Client: What surface does this nanobody cover on its target, arsenate reductase?

The target is: MVVIHHNPDCGTSRNVLNIIKAAGYTPTVIEYLKEGWTKAQLLALFAATNLTPKTALRVSKSPAQELGLLSEDVTEETILEAMLEYPILVNRPIVCSEKGVKLCRPSETVLDLLEKWPEDEFYKEDGERVITTA

The starting nanobody is: EVQVVESGGGLVQPGGSLRLSCAASGFPSTYSTAYMAWYRQAPGNQHERVAIIYFAGITKYPDSVKGRFTISRDNAKNTGYLQMNSLKSEDTAVYYCARRLVSRNTPESYEYWGQGTQVTVSS

A model of the two together, with the target as the first chain:
Amino acid sequence: MVVIHHNPDCGTSRNVLNIIKAAGYTPTVIEYLKEGWTKAQLLALFAATNLTPKTALRVSKSPAQELGLLSEDVTEETILEAMLEYPILVNRPIVCSEKGVKLCRPSETVLDLLEKWPEDEFYKEDGERVITTA
Amino acid sequence: EVQVVESGGGLVQPGGSLRLSCAASGFPSTYSTAYMAWYRQAPGNQHERVAIIYFAGITKYPDSVKGRFTISRDNAKNTGYLQMNSLKSEDTAVYYCARRLVSRNTPESYEYWGQGTQVTVSS
């Protein structure tokens, strides 16, 4: 069983989804920009990934700077509360499997969560090769 | 129909104080204020930012007003304030409130400005 917190507008998130499918899984796909986050959900995901709100914060192409979240004076609690209001602030994709939970950046790190890997070499959307030999 | 409206300007003697207000309305429910800033412009000069307050609560001021001006907000009333103390003739300008709105769901944002309120510091 594999769950991906997916942003279909993100190349890394699409690559991770495609690696999971190429490995033979049918993942549960959560579009977190549509569903949002709960506090309990984020706290559980951050504990499992060993991330904090600050290290899980999406800086690029998000309102993080405009909201003032990049300042040294900002608390982790303030960042977490902002993530509940602005789901785009949580970095992606976070993937869950029986082997653990990981923020899969770069995309090939998802292989650490899979018992089965794609049998042949996998190619990302931009043509970059991912070595998938078990 | 987003509206940003400043008020509280007027004539004051050097050393005096004024409190400006920035009221906003008409924001779509999927947007909120990422920051509010106060700018001023004297004749012949460019806009100068004199205060900013971010969603995260961080404030910043240029040296020209630091210690004399204080920005604050009341989120329940969707209103921001600029407290101006120890006013000098050099503070004479039109003061504008600008608000940056951000979307919950996309990276899109927009900036809205009021029409300004005159502050005159004269003996």

Consultant: It covers a patch of helices and loops where hydrophobic P63, L67, A82 and Y86 lie among acidic E66 and E85. Numbering is sequential along each chain, not an antibody scheme. All structures and outcomes here are predicted by a model, so real binding may differ.

Client: In the binder's CDR1, A34 rests against the target's E66 and L67. What does A34→Y do?

Consultant: Predicted affinity is far lower, and the start remains the running best. The variant cannot be placed reliably on the target, perhaps because a ring does not fit where the methyl group sits.

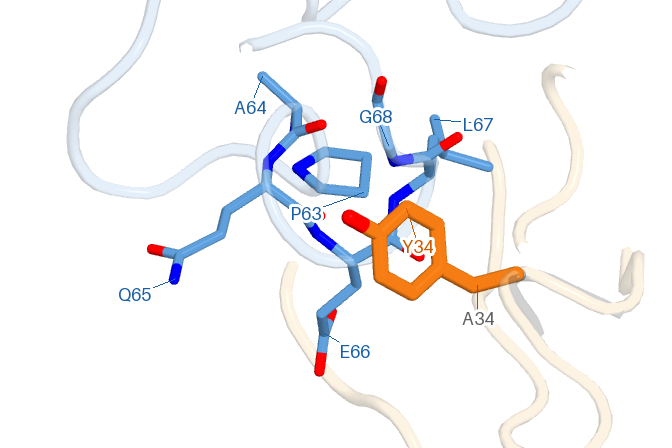
A34→Y laid onto the earlier pose, with the old side chain gray, the new one orange and target residues, including E66 and L67, blue. In every panel, a dashed line is a polar contact in that particular model; the text goes by what most predictions agree on, which may be fewer bonds.

Client: What about F55→I, N105→R, T106→I and S109→Y together?

Consultant: F55 in CDR2 lies against target L67, A82, E85 and Y86. In CDR3, N105 and T106 graze target L33 and I88 respectively, and S109 hydrogen-bonds to E66. The variant scores far below the start and has no dependable pose. Losing the aromatic ring at 55 may matter, but no single substitution can be blamed.

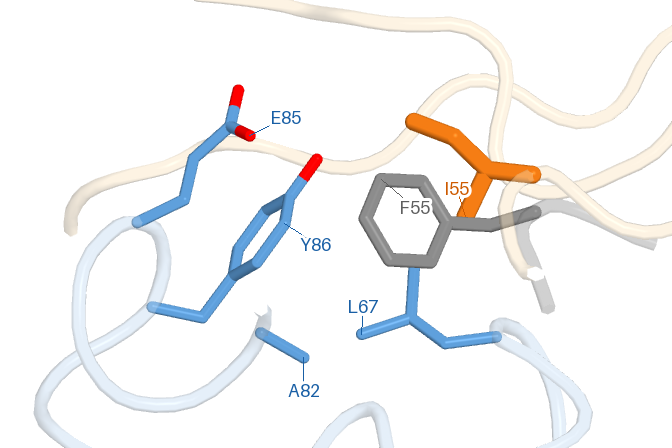
F55→I beside target L67, A82, E85 and Y86.

Client: V102 in CDR3 touches target P63, E66 and Y86. How does V102→L fare?

Consultant: It is predicted to be helpful and becomes the running best. Leucine keeps those partners and also reaches L67, probably covering more hydrophobic surface. Binder Y35 and R104 gain contact with E66 and E85 respectively, while A34 loses its contacts and S109 its hydrogen bond.

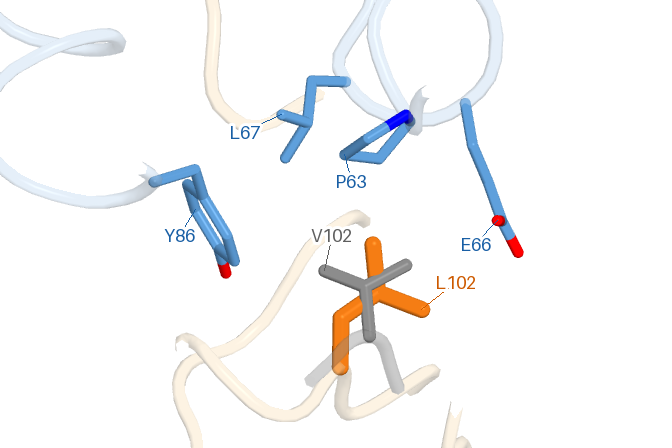
V102→L with target P63, E66, L67 and Y86.

Client: And A56→S, L102→V, S103→D and E111→D in one variant?

Consultant: A56 in CDR2 shares a backbone hydrogen bond with target L67 and touches G68. L102 has the contacts just described, S103 brushes Y86, and E111 has no stable partner. Predicted affinity is much lower, so the set is dropped. S56 adds a bond to the G68 backbone, but V102 loses E66 and L67, and binder Y35 and Y54 also leave E66. An added negative charge near an acidic surface could contribute, though the causes cannot be separated.

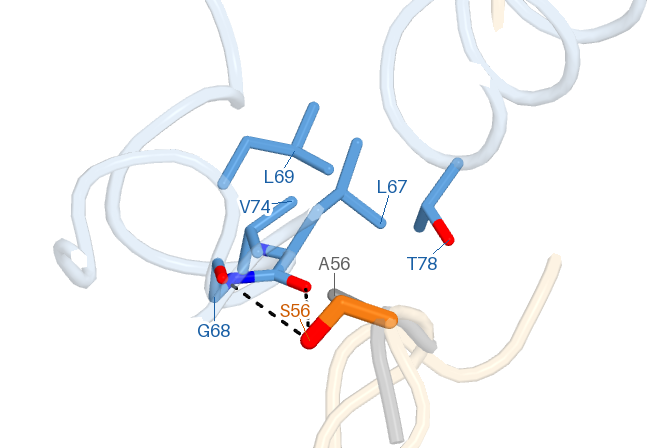
A56→S near target L67, G68 and L69.

Client: Suppose that alanine, bonded to target L67, changes alone, as A56→Y?

Consultant: That is inferior to the running best by the score. Tyrosine reaches target L69, T78 and A82 but gives up the backbone bond and the G68 contact. The new packing apparently does not repay the loss of that close approach.

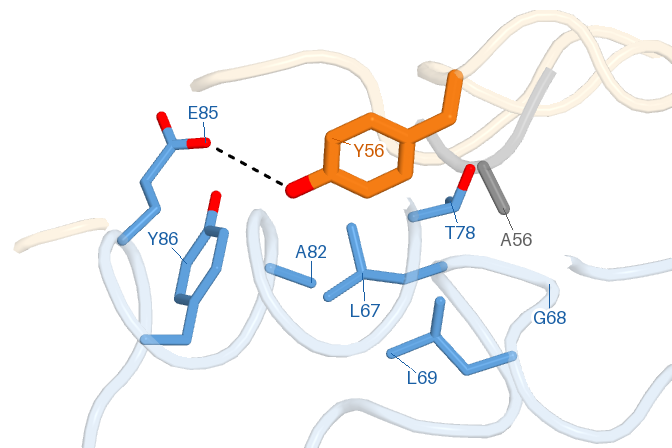
A56→Y among target L67, G68, L69, T78 and A82.

Client: Binder F55 still meets L67, A82, E85 and Y86. What happens with F55→W?

Consultant: Predicted affinity is higher, and W55 joins L102 in the running best. Tryptophan keeps L67 and A82 and trades E85 and Y86 for E81. Its broader ring plausibly covers this helical surface better.

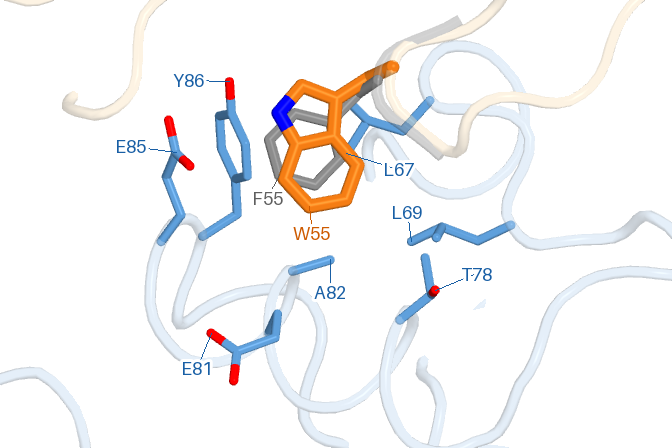
F55→W with target L67, E81, A82, E85 and Y86.

Client: S109 now only skims target E66. What about S109→R?

Consultant: It scores about level with the running best and is not kept. Arginine lies against E66 and forms a salt bridge, but the cost of taking both charges out of water may cancel the gain.

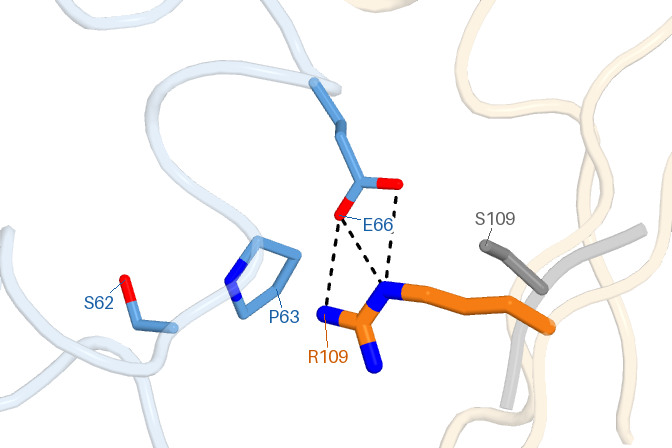
S109→R near target S62, P63 and E66.

Client: R104 in CDR3 contacts target E85 and Y86, with a salt bridge to E85. What does R104→K do?

Consultant: It is predicted to be harmless, with no gain, so R104 stays. Lysine loses the packing but keeps the salt bridge, which suggests that either positive side chain serves.

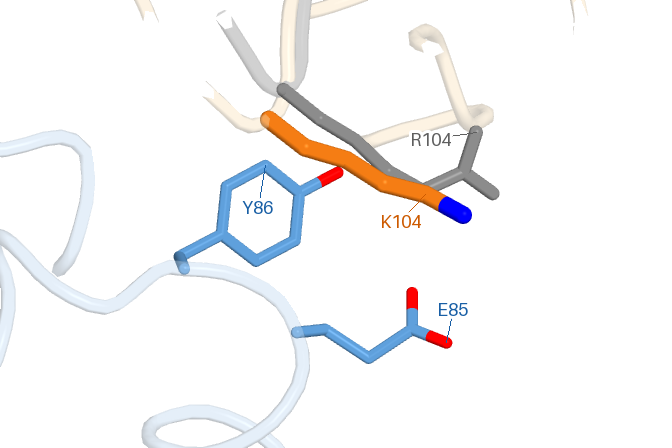
R104→K beside target E85 and Y86.

Client: What about A56→S by itself, where the alanine meets target L67 and G68?

Consultant: Predicted affinity is essentially unchanged, and the running best keeps alanine. Serine preserves the backbone bond and adds hydrogen bonds to the L67 and G68 backbones. These may simply replace bonds to water.

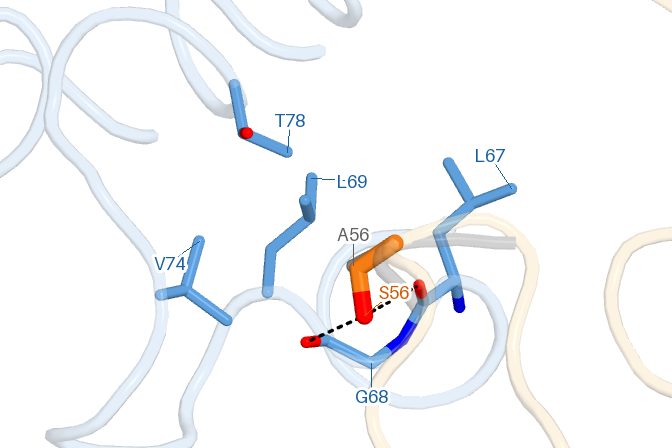
A56→S alongside target L67, G68 and L69.

Client: Binder A34 now touches E66. How does A34→H turn out?

Consultant: It is predicted to be very harmful, and no trustworthy pose emerges. As with tyrosine, the likely problem is a ring in too small a space.

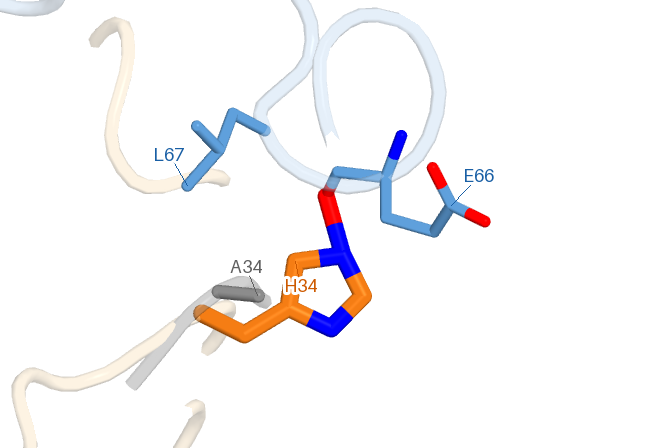
A34→H next to target E66 and L67.

Client: R100 in CDR3 forms a salt bridge with target E66. And R100→Y?

Consultant: The variant roughly ties with the running best and is not carried forward. Tyrosine leans on E66 instead, so this charge pair seems dispensable.

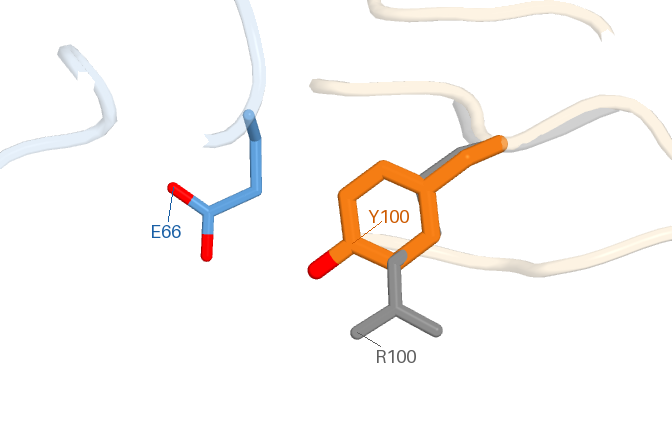
R100→Y with target E66.

Client: What comes of combining W55→F, A56→P, I58→N and L102→V?

Consultant: Beforehand, W55 covers target L67, E81 and A82, and A56 bonds to L67. I58 in CDR2 lies along S71, D73 and V74, and L102 meets P63, L67 and Y86. The combination scores below the running best. F55 exchanges E81 for Y86, P56 touches T78 but loses the backbone bond, N58 only grazes the target, and V102 loses L67. Proline has no backbone NH to donate, which could explain the missing bond, but its share of the outcome is unknown.

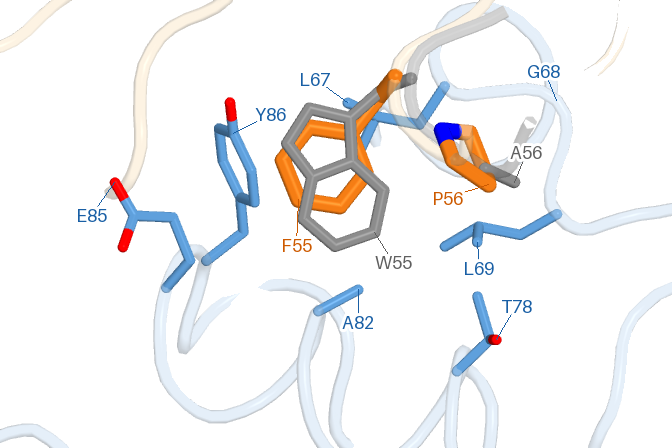
W55→F and A56→P with target L67, T78, A82 and Y86.

Client: Y35 in CDR1 makes only glancing contact with target E66. What does Y35→M give?

Consultant: Predicted affinity is about the same, so Y35 stays. Methionine settles against E66 while binder A34 and Y54 lose it, possibly an even exchange.

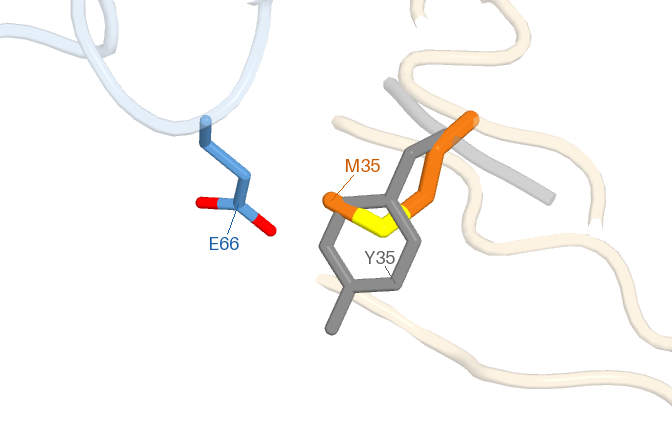
Y35→M beside target E66.

Client: And I58→V, where the isoleucine touches target S71, D73 and V74?

Consultant: By the score it is equivalent, and it is not adopted. Valine retains only S71, suggesting that the other loop contacts contribute little.

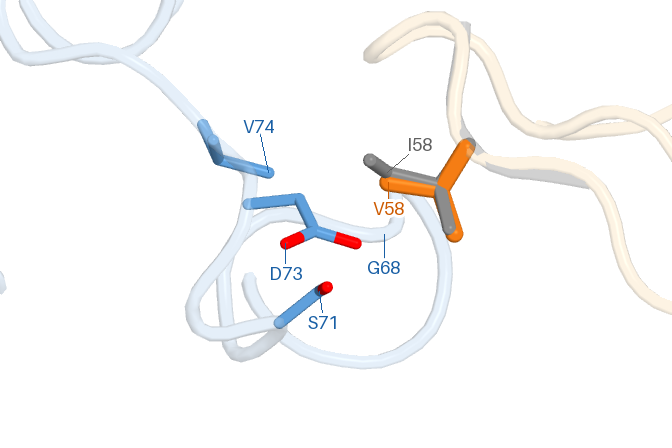
I58→V near target S71, D73 and V74.

Client: Binder S103 just brushes Y86. What about S103→I?

Consultant: It is predicted to be neutral, leaving the running best unchanged. Isoleucine finds no lasting partner, which probably explains why. Elsewhere, binder Y35 gains contact with E66 and R100 loses its salt bridge.

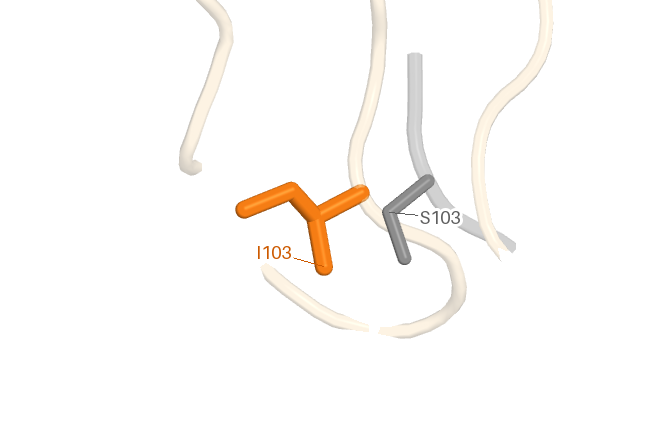
S103→I, with no target residue close enough to be drawn.

Client: How do Y35→N, A56→S, L102→V and N105→S do together?

Consultant: Y35 skims target E66, A56 meets L67 and G68, L102 touches P63, L67 and Y86, and N105 has no regular contact. This variant is superior by the score and becomes the running best. N35 hydrogen-bonds to the E66 backbone, and S56 adds bonds to the L67 and G68 backbones. V102 touches P63, E66 and Y86, and S105 reaches L33. Binder A34 gains L67 and P107 gains K61, while R100 trades its salt bridge for packing on E66. Bonding along this stretch of target backbone may seat the binder better, but A56→S alone is neutral, and no one substitution can take the credit.

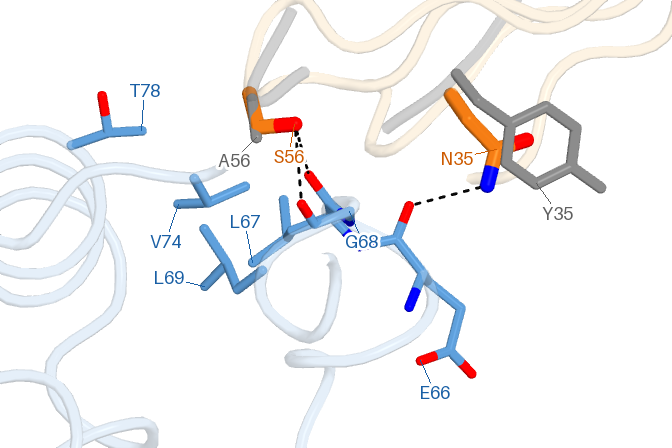
A56→S and Y35→N with target E66, L67 and G68.

Client: Which design is best overall?

Consultant: That one. It carries Y35→N, F55→W, A56→S and N105→S, with position 102 back to valine. Its predicted affinity is far higher than the start's, and its interface is modelled with confidence.

Its sequence is: EVQVVESGGGLVQPGGSLRLSCAASGFPSTYSTANMAWYRQAPGNQHERVAIIYWSGITKYPDSVKGRFTISRDNAKNTGYLQMNSLKSEDTAVYYCARRLVSRSTPESYEYWGQGTQVTVSS

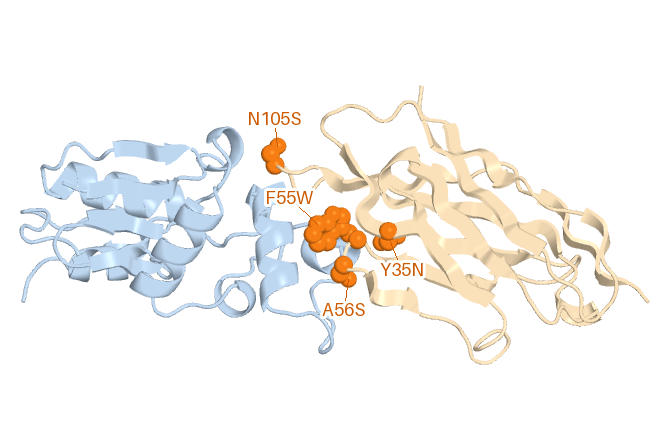
The final complex, with the target pale blue, the binder pale orange and side chains that differ from the start as orange spheres.

Client: So what does this target want from a binder?

Consultant: The predictions favor hydrophobic cover around target L67 and Y86, together with hydrogen bonds to the backbone from E66 to G68. On the binder, that means a large aromatic at 55, preferably tryptophan, and an aliphatic residue at 102, where leucine wins as a single substitution but valine serves in the best design. They favor alanine at 34, and alanine or serine at 56 to preserve the backbone bond with L67. Asparagine at 35 and serine at 105 are supported only as part of a combination.

Positions 58, 100, 104 and 109 tolerate the single substitutions tried, and an extra salt bridge to E66 brings no predicted gain. The predictions argue against rings at 34 and tyrosine at 56. Less certainly, since these appear only in combinations, they also argue against isoleucine at 55, proline at 56 and aspartate at 103.